# Mutating a minibinder against a Psychromonas peroxiredoxin family protein

The target is a peroxiredoxin family protein from Psychromonas.

Target sequence: MMIKYINADHLQDLMEAKKTCILNIVAAWCTDCTEQAKNVHSFAHSFTEKGISVFQINVQDEKNLFISPLHQQLTCLFGGHGFPRTILIKQGKIVDADNIEVISKKQLAQLADKFKKQLNLD

Starting binder sequence: QTIAEEAVELADQAYAVAVRLGNEELQGYLANARESVLTDPEVDTPGVRAMLRKILRDVRREEAERRAAQ

In silico complex, binder last:
Amino acid sequence: MMIKYINADHLQDLMEAKKTCILNIVAAWCTDCTEQAKNVHSFAHSFTEKGISVFQINVQDEKNLFISPLHQQLTCLFGGHGFPRTILIKQGKIVDADNIEVISKKQLAQLADKFKKQLNLD
Amino acid sequence: QTIAEEAVELADQAYAVAVRLGNEELQGYLANARESVLTDPEVDTPGVRAMLRKILRDVRREEAERRAAQ
């Protein structure tokens, strides 16, 4: 039962190690991200039970100001602007990054179903 | 050296309110945030602390509204 916050170096290591995981990219100034926080734990739990880690990374403390060049690079790699962005990574490759502003319990449940099909977890 | 004392305090205060509200989603989220900032100092940024403050303010408002409706 966890969403683990990570930094940019850790995310880069996950990609290089060809991990399969879910990544949630957020910005600390983003109201939609704090609203998502109220609904996202059970989304993450359903994957953690199946051995799929869920990570979260904050890339901007202030609007339009990335924490570091590496945070900016990784954000651009995953599709750029739009927070929160929820991403499926399989074996270090971006499989599905077009999930922007998935916030409500219903929307997150639908996204979980989509990711489970893409991961063959039923 | 200094650990993420403010972030931990904010998360703990918000967690206590989430327990009183019966919000298990937010309880889990806050417990994970707390563990993350303690495990990795680079996670504890001014923005993350501001986000935790907003969460704390929001849950306190929700608690006050619930009490007023009783």

All structures and changes in binding described here come from computation, and none has been measured.

## Tyr29→Ile

With Tyr29→Ile, the binder is predicted to bind the target much less tightly than the starting design, which remains the current lead. Tyr29, on the binder's second helix, lies against target Tyr5, Ala37 and Val40 and hydrogen-bonds to Tyr5 and Gln56. The mutant cannot be placed reliably, but isoleucine has neither the ring nor the hydroxyl, and both probably matter.

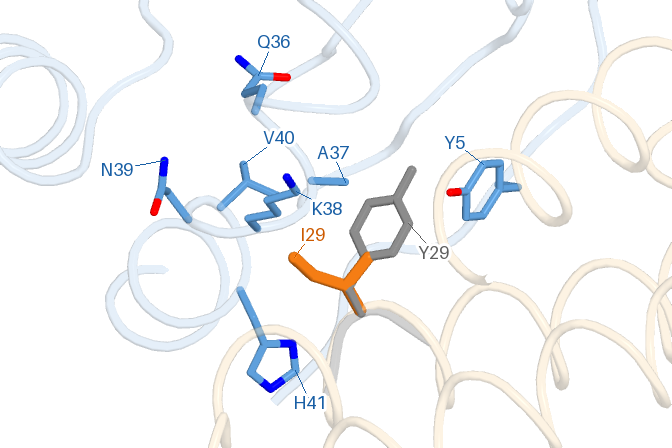
Tyr29→Ile laid onto the earlier pose near target Tyr5, Ala37 and Val40, with the old side chain gray, the new one orange and target residues blue. In every panel, a dashed line is a polar contact in that particular model; a bond that most other predictions lack is treated as absent in the text.

## Asn32→Leu

Introduce Asn32→Leu and what you get is a predicted decline in binding. Asn32, also on the second helix, rests against Met2 and Ile3 at the target's amino terminus. Leucine might seem to suit these nonpolar neighbors, yet the mutant's position is uncertain. The amide may be useful beside the target's backbone.

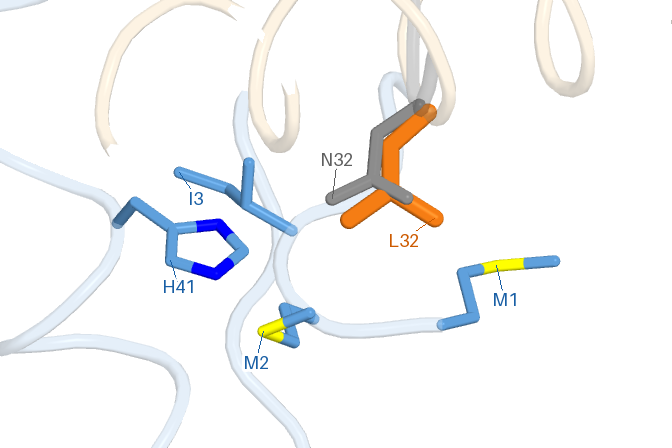
Asn32→Leu with target Met1, Met2, Ile3 and His41.

## Met51→Trp

In silico, the Met51→Trp mutant's affinity falls below that of the current lead. Met51, on the binder's third helix, only grazes target Ala28 and Thr34, which suggests room to spare. No dependable arrangement emerges with tryptophan, whose rigid double ring may be too large for that room.

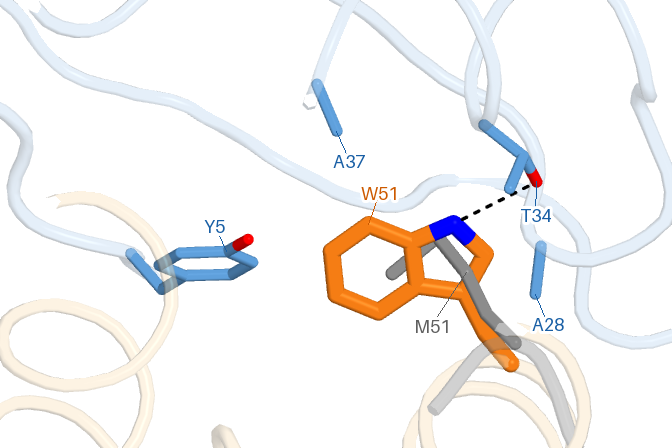
Met51→Trp with target Tyr5, Ala28, Thr34 and Ala37.

## Ser36→Met

If Ser36→Met is introduced into the binder, binding is expected to weaken. Ser36, on the second helix, sits against target Tyr5 and hydrogen-bonds to its backbone. The mutant's contacts are unresolved, but methionine lacks the hydroxyl and may be too long for so close an approach.

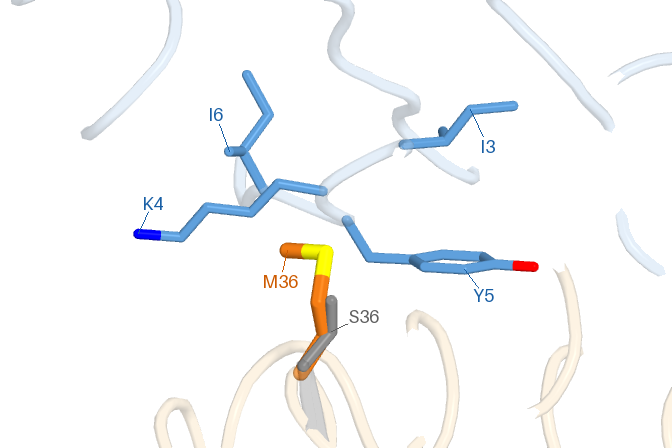
Ser36→Met laid onto the earlier pose beside target Ile3, Lys4, Tyr5 and Ile6.

## Glu25→Lys/Pro46→Asp

With Glu25→Lys/Pro46→Asp, the modelled binder holds the target far less tightly. Glu25, on the second helix, hydrogen-bonds to the backbone of target His41 and Ser42 and to the Ser42 side chain. Pro46, on the third helix, just reaches target Asp61.

Lysine cannot accept hydrogen bonds as a carboxylate does, and aspartate could bring a like charge near Asp61. Either might be harmful, and the mutant yields no trustworthy complex to inspect.

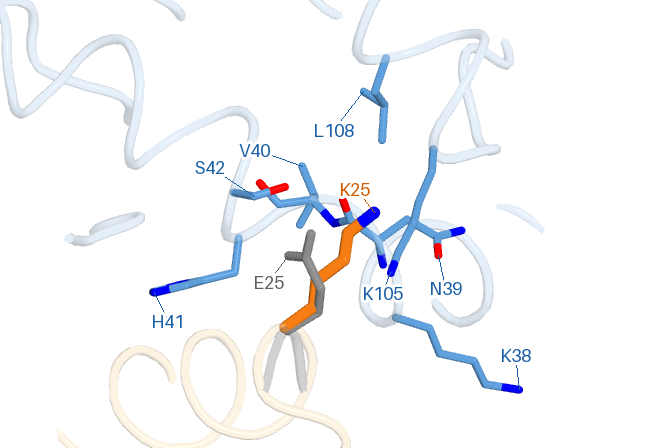
Glu25→Lys laid onto the earlier pose near target Asn39, His41, Ser42 and Lys105.

## Ala33→Ser/Lys54→Glu

Introduce Ala33→Ser/Lys54→Glu and the prediction shows essentially no shift in binding. On the second helix, serine makes lighter contact with target Tyr5 than alanine does. On the third, glutamate lies against target Thr34 just as lysine does, suggesting that this contact needs a long side chain more than a particular charge. The backbone of binder Gly47 gains a hydrogen bond to target Asp61, but the pair is not retained.

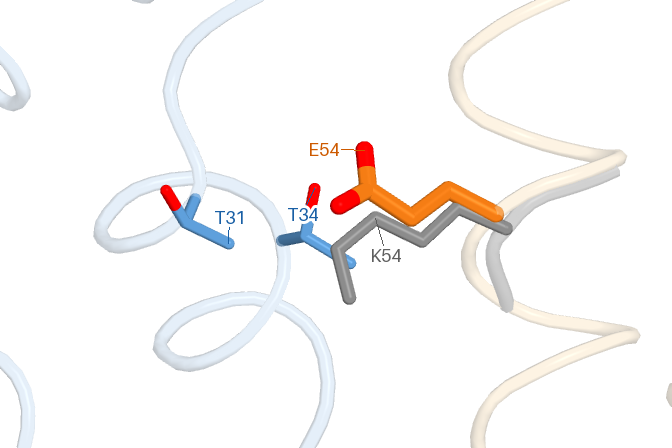
Lys54→Glu with target Thr31 and Thr34.

## Ile55→Val

In silico, the Ile55→Val mutant's affinity declines relative to the current lead, still the starting design. Ile55 extends from the third helix to target Thr34. Valine is one carbon smaller and may fall short, although the mutant's placement is too uncertain to confirm this.

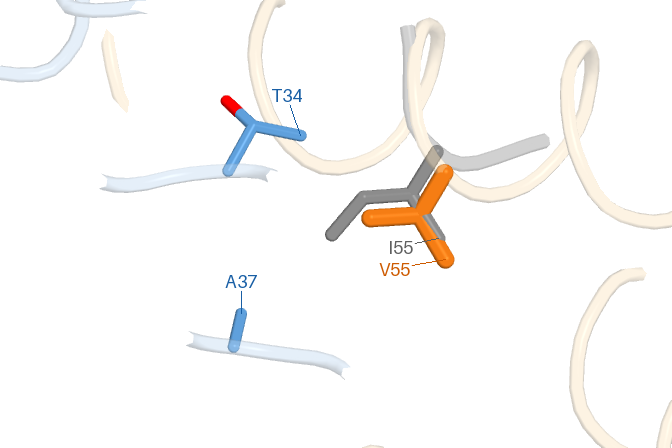
Ile55→Val with target Thr34 and Ala37.

## Met51→Phe

If Met51→Phe is introduced, binding is predicted to improve, and this mutant becomes the current lead. Where methionine only skims the surface, phenylalanine settles against target Ala28, Cys33 and Thr34. Elsewhere, binder Tyr29 reaches target Ile3, and the Gly47 backbone hydrogen-bonds to target Asp61. In this setting, a single ring plausibly fills space that methionine leaves open and tryptophan would overcrowd.

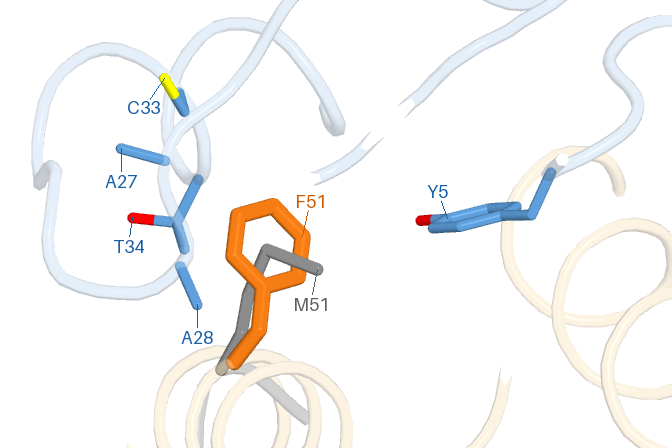
Met51→Phe with target Tyr5, Ala27, Ala28, Cys33 and Thr34.

## Tyr29→Trp

With Tyr29→Trp, the binder's computed grip is looser than the current lead's. Tryptophan keeps contact with target Tyr5 and Ala37, and its backbone hydrogen-bonds to His41. However, it gives up Ile3, Val40 and the hydrogen bonds to Tyr5 and Gln56. Binder Phe51 and Val48 gain contacts while Ser36 and Val43 lose some. Taken with the isoleucine result, this suggests that the site favors tyrosine's particular shape and hydroxyl.

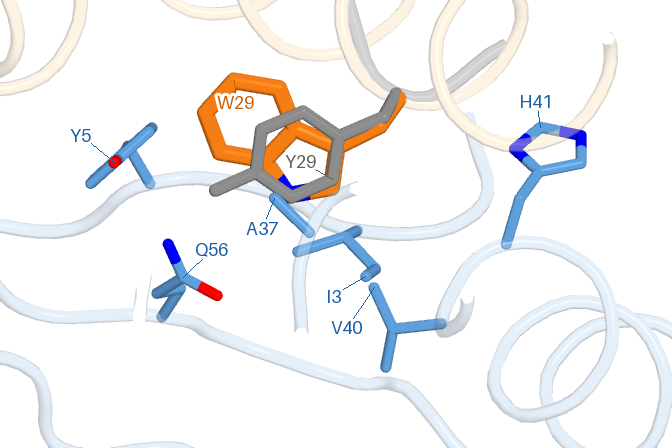
Tyr29→Trp with target Ile3, Tyr5, Ala37, Val40, His41 and Gln56.

## Val43→Thr

Introduce Val43→Thr and what you get is a predicted improvement in binding, making this the current lead. In the loop between the second and third helices, valine contacts target Tyr5 and Ile6, whereas the similarly shaped but polar threonine keeps only Tyr5.

Elsewhere, binder Glu25 reaches target Lys38, Leu26 meets target Ala37, and the Gly47 backbone hydrogen-bonds to target Asn58. Binder Ser36 and Glu42 lose hydrogen bonds. Threonine's own contacts do not explain the gain, which may reflect a resettling of this particular design.

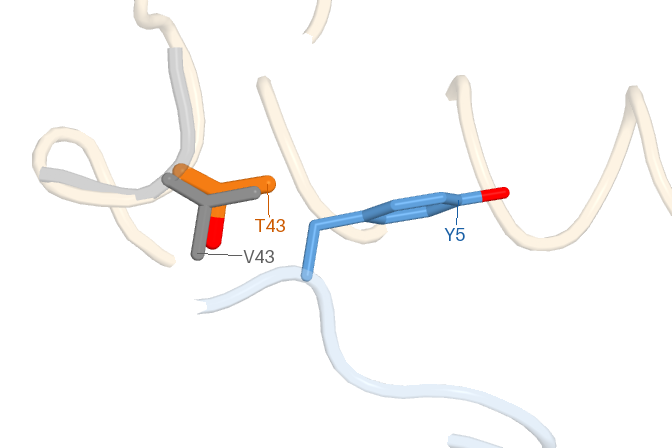
Val43→Thr beside target Tyr5, with the old binder laid onto the new pose.

## Glu25→Leu/Tyr29→Pro

In silico, the Glu25→Leu/Tyr29→Pro mutant's affinity drops far below the current lead's, and no clear binding geometry emerges. Leucine cannot reproduce Glu25's hydrogen bonds to target His41 and Ser42. Proline removes the ring lying among target Ile3, Tyr5, Ala37 and Val40, and may also distort the second helix. Each mutation's share of the loss is unknown.

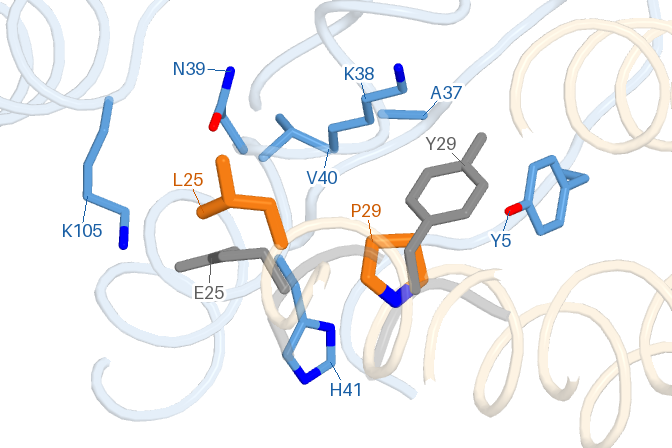
Glu25→Leu/Tyr29→Pro laid onto the earlier pose near target Tyr5, Ala37, Val40, His41 and Lys105.

## Ala16→Gly

If Ala16→Gly is introduced, binding is expected to stay about the same. This position on the first helix makes no lasting contact with the target as either residue. Binder Asp40 gains a salt bridge to target Lys4 and Glu42 a hydrogen bond to target His10, without evident benefit. Alanine stays.

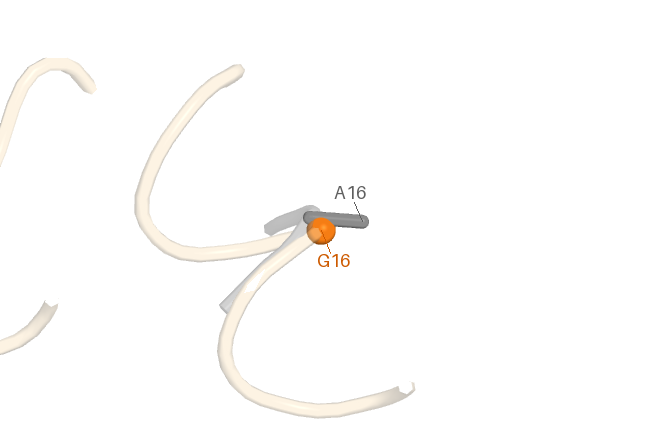
Ala16→Gly, with no target residue close enough to be drawn.

## Arg20→Ala/Thr45→Val

With Arg20→Ala/Thr45→Val, the binder is predicted to bind much more tightly, and the mutant becomes the current lead. Position 20 is on the first helix and position 45 on the third. Neither touches the target consistently just before or after the change.

The new contacts arise in the loop. Binder Asp44 forms a backbone-to-backbone hydrogen bond with target Tyr5, a strand residue, and rests against Ile6, while Glu42 meets target His10. Thr43 loosens from target Tyr5, and Gly47 loses its bond to Asn58. The pair may act by repositioning the loop, though neither mutation can be credited alone.

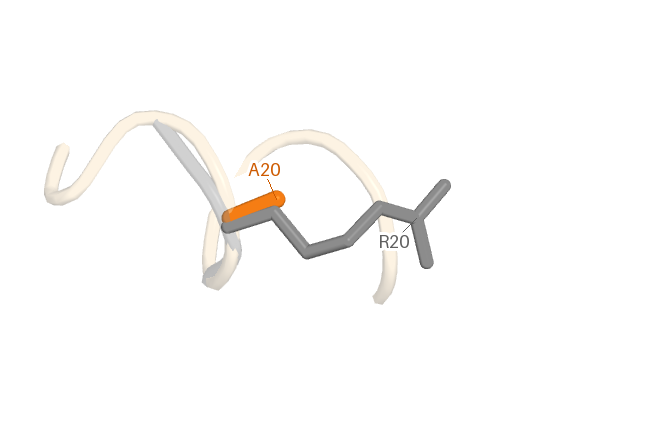
Arg20→Ala, with no target residue near enough to appear.

## Phe51→Met/Arg57→Glu

Introduce Phe51→Met/Arg57→Glu and the computed binding hardly shifts. Phe51 now lies against target Val26, Cys33 and Thr34; methionine keeps Val26 and trades the others for Ala28. Position 57, also on the third helix, stays clear of the target with either charge. Phenylalanine's earlier advantage may depend on its surroundings, or Glu57 may offset its loss. The current lead keeps Phe51 and Arg57.

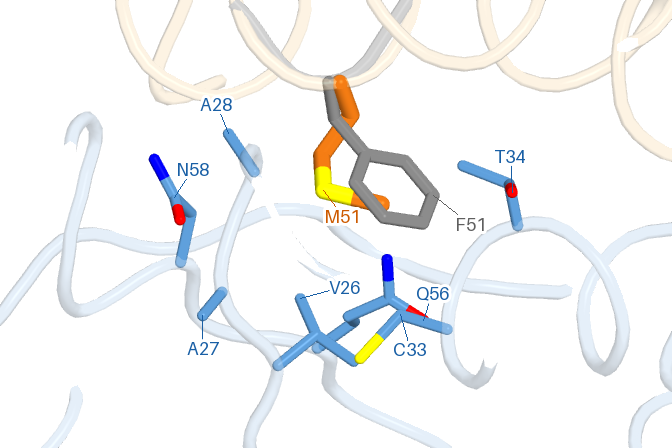
Phe51→Met with target Val26, Ala28, Cys33 and Thr34.

## Asp44→Gln

In silico, the Asp44→Gln mutant's affinity declines steeply relative to the current lead. Glutamine contacts target Tyr5 and hydrogen-bonds to its backbone, but the pairing of the two backbones disappears, as do the contacts with Ile6 and Asn7. Binder Glu42 also leaves target His10, and Lys54 leaves Cys30. New contacts at binder Glu25, Gly28 and Thr39 do not compensate. The shorter aspartate probably helps the loop lie close along the target's strand.

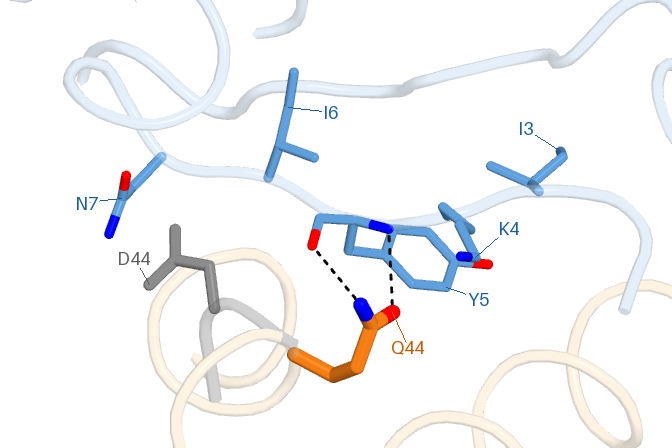
Asp44→Gln with target Ile3, Lys4, Tyr5, Ile6 and Asn7.

## Leu26→Pro/Glu62→Ala

If Leu26→Pro/Glu62→Ala is introduced, binding is predicted to weaken. On the second helix, proline keeps leucine's contact with target Lys38 but loses Ala37. On the third, alanine removes a like charge near target Glu35, but also a salt bridge to Lys38. Binder Asn32 gains a hydrogen bond to target Tyr5, while Glu25 loses its bonds to the backbone of His41 and Ser42. Proline may disturb its neighbor, though the lost salt bridge could matter as well.

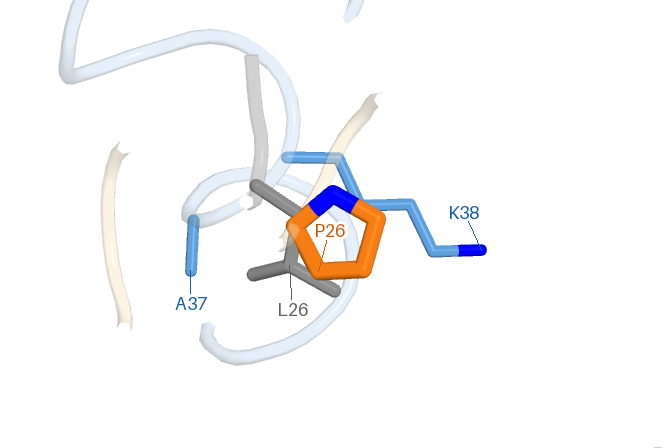
Leu26→Pro with target Ala37 and Lys38.

## Asp58→Tyr

With Asp58→Tyr, the modelled binder holds the target less tightly. Asp58, on the third helix, hydrogen-bonds to target Thr34. Tyrosine instead spreads across Thr31, Thr34 and Glu35 and hydrogen-bonds to Glu35. However, binder Lys54, one turn away, loses target Trp29, Cys30 and its hydrogen bond to Thr31. The ring seems to make its contacts at its neighbor's expense.

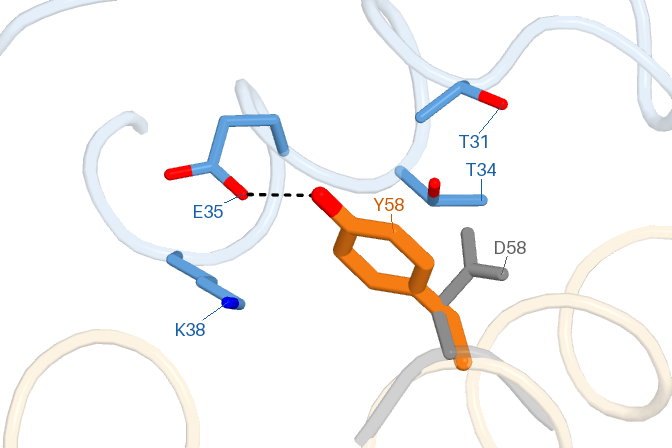
Asp58→Tyr with target Thr31, Thr34, Glu35 and Lys38.

## Gly28→Leu

Introduce Gly28→Leu and what you get is no appreciable shift in predicted binding. Gly28, on the second helix, only brushes target His41, whereas leucine lies against it. The added contact apparently contributes little, and glycine is retained.

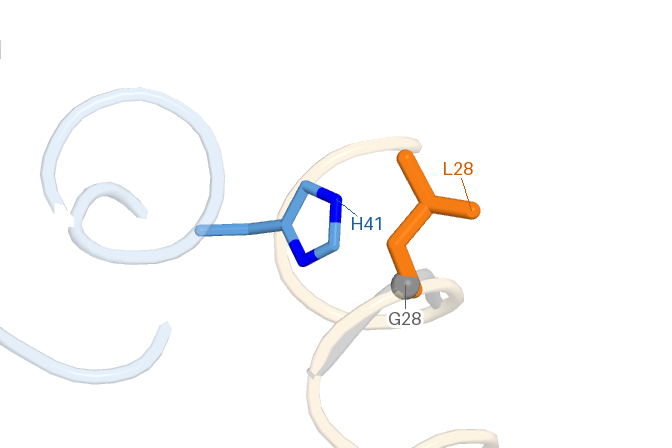
Gly28→Leu with target His41.

## Thr43→Val

In silico, the Thr43→Val mutant's affinity is on par with the current lead's, so threonine stays. Either loop residue now makes only glancing contact with target Tyr5. Threonine's earlier benefit seems to have faded, perhaps because Asp44 now holds the loop against the target.

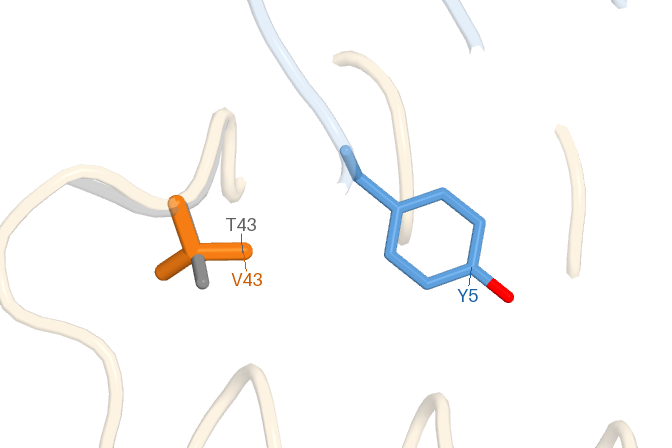
Thr43→Val with target Tyr5.

## What the target favors

The best design carries Arg20→Ala/Val43→Thr/Thr45→Val/Met51→Phe. It is predicted to bind far better than the starting design, with a confidently modelled interface.

Final binder sequence: QTIAEEAVELADQAYAVAVALGNEELQGYLANARESVLTDPETDVPGVRAFLRKILRDVRREEAERRAAQ

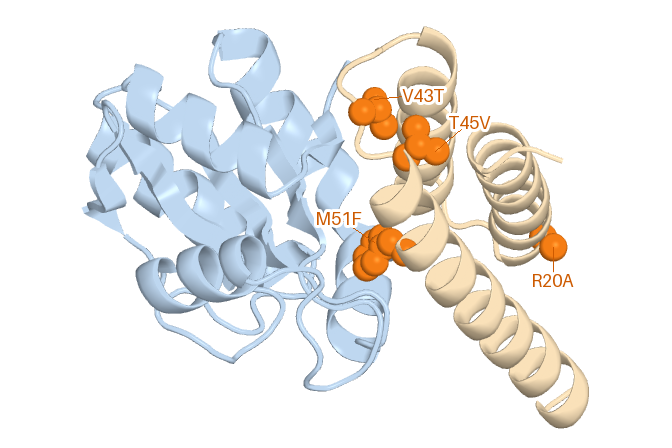
The whole final complex, with the target pale blue, the binder pale orange and side chains that differ from the start shown as orange spheres.

On the binder's second helix, the predictions favor Tyr29, with its ring among target Ile3, Tyr5, Ala37 and Val40 and its hydroxyl bonded to Gln56. They favor an amide at 32, which in the final complex bonds to the backbone of target Met2 and Ile3, and a small residue at 36 beside target Tyr5. Glu25 bonds to target His41 and Ser42 and forms a salt bridge with Lys105, although it is never mutated alone.

In the loop, the models favor Asp44, paired backbone to backbone with target Tyr5. That pairing arrives with Ala20 and Val45 together, so positions without direct contacts deserve attention too.

On the third helix, the preference is for a moderately large hydrophobic residue at 51, phenylalanine or in some settings methionine, and for isoleucine at 55 against target Thr34. A compact polar residue at 58 leaves Lys54 room to lie along the target from Ala28 to Thr31.

The predictions argue against replacing Tyr29 or Asp44, shortening Ile55, or putting leucine at 32, methionine at 36, tryptophan at 51 or tyrosine at 58. Prolines in the second helix are also suspect, though they appear only in double mutants. Extra contact is not enough in itself, particularly when it displaces a neighbor that already fits.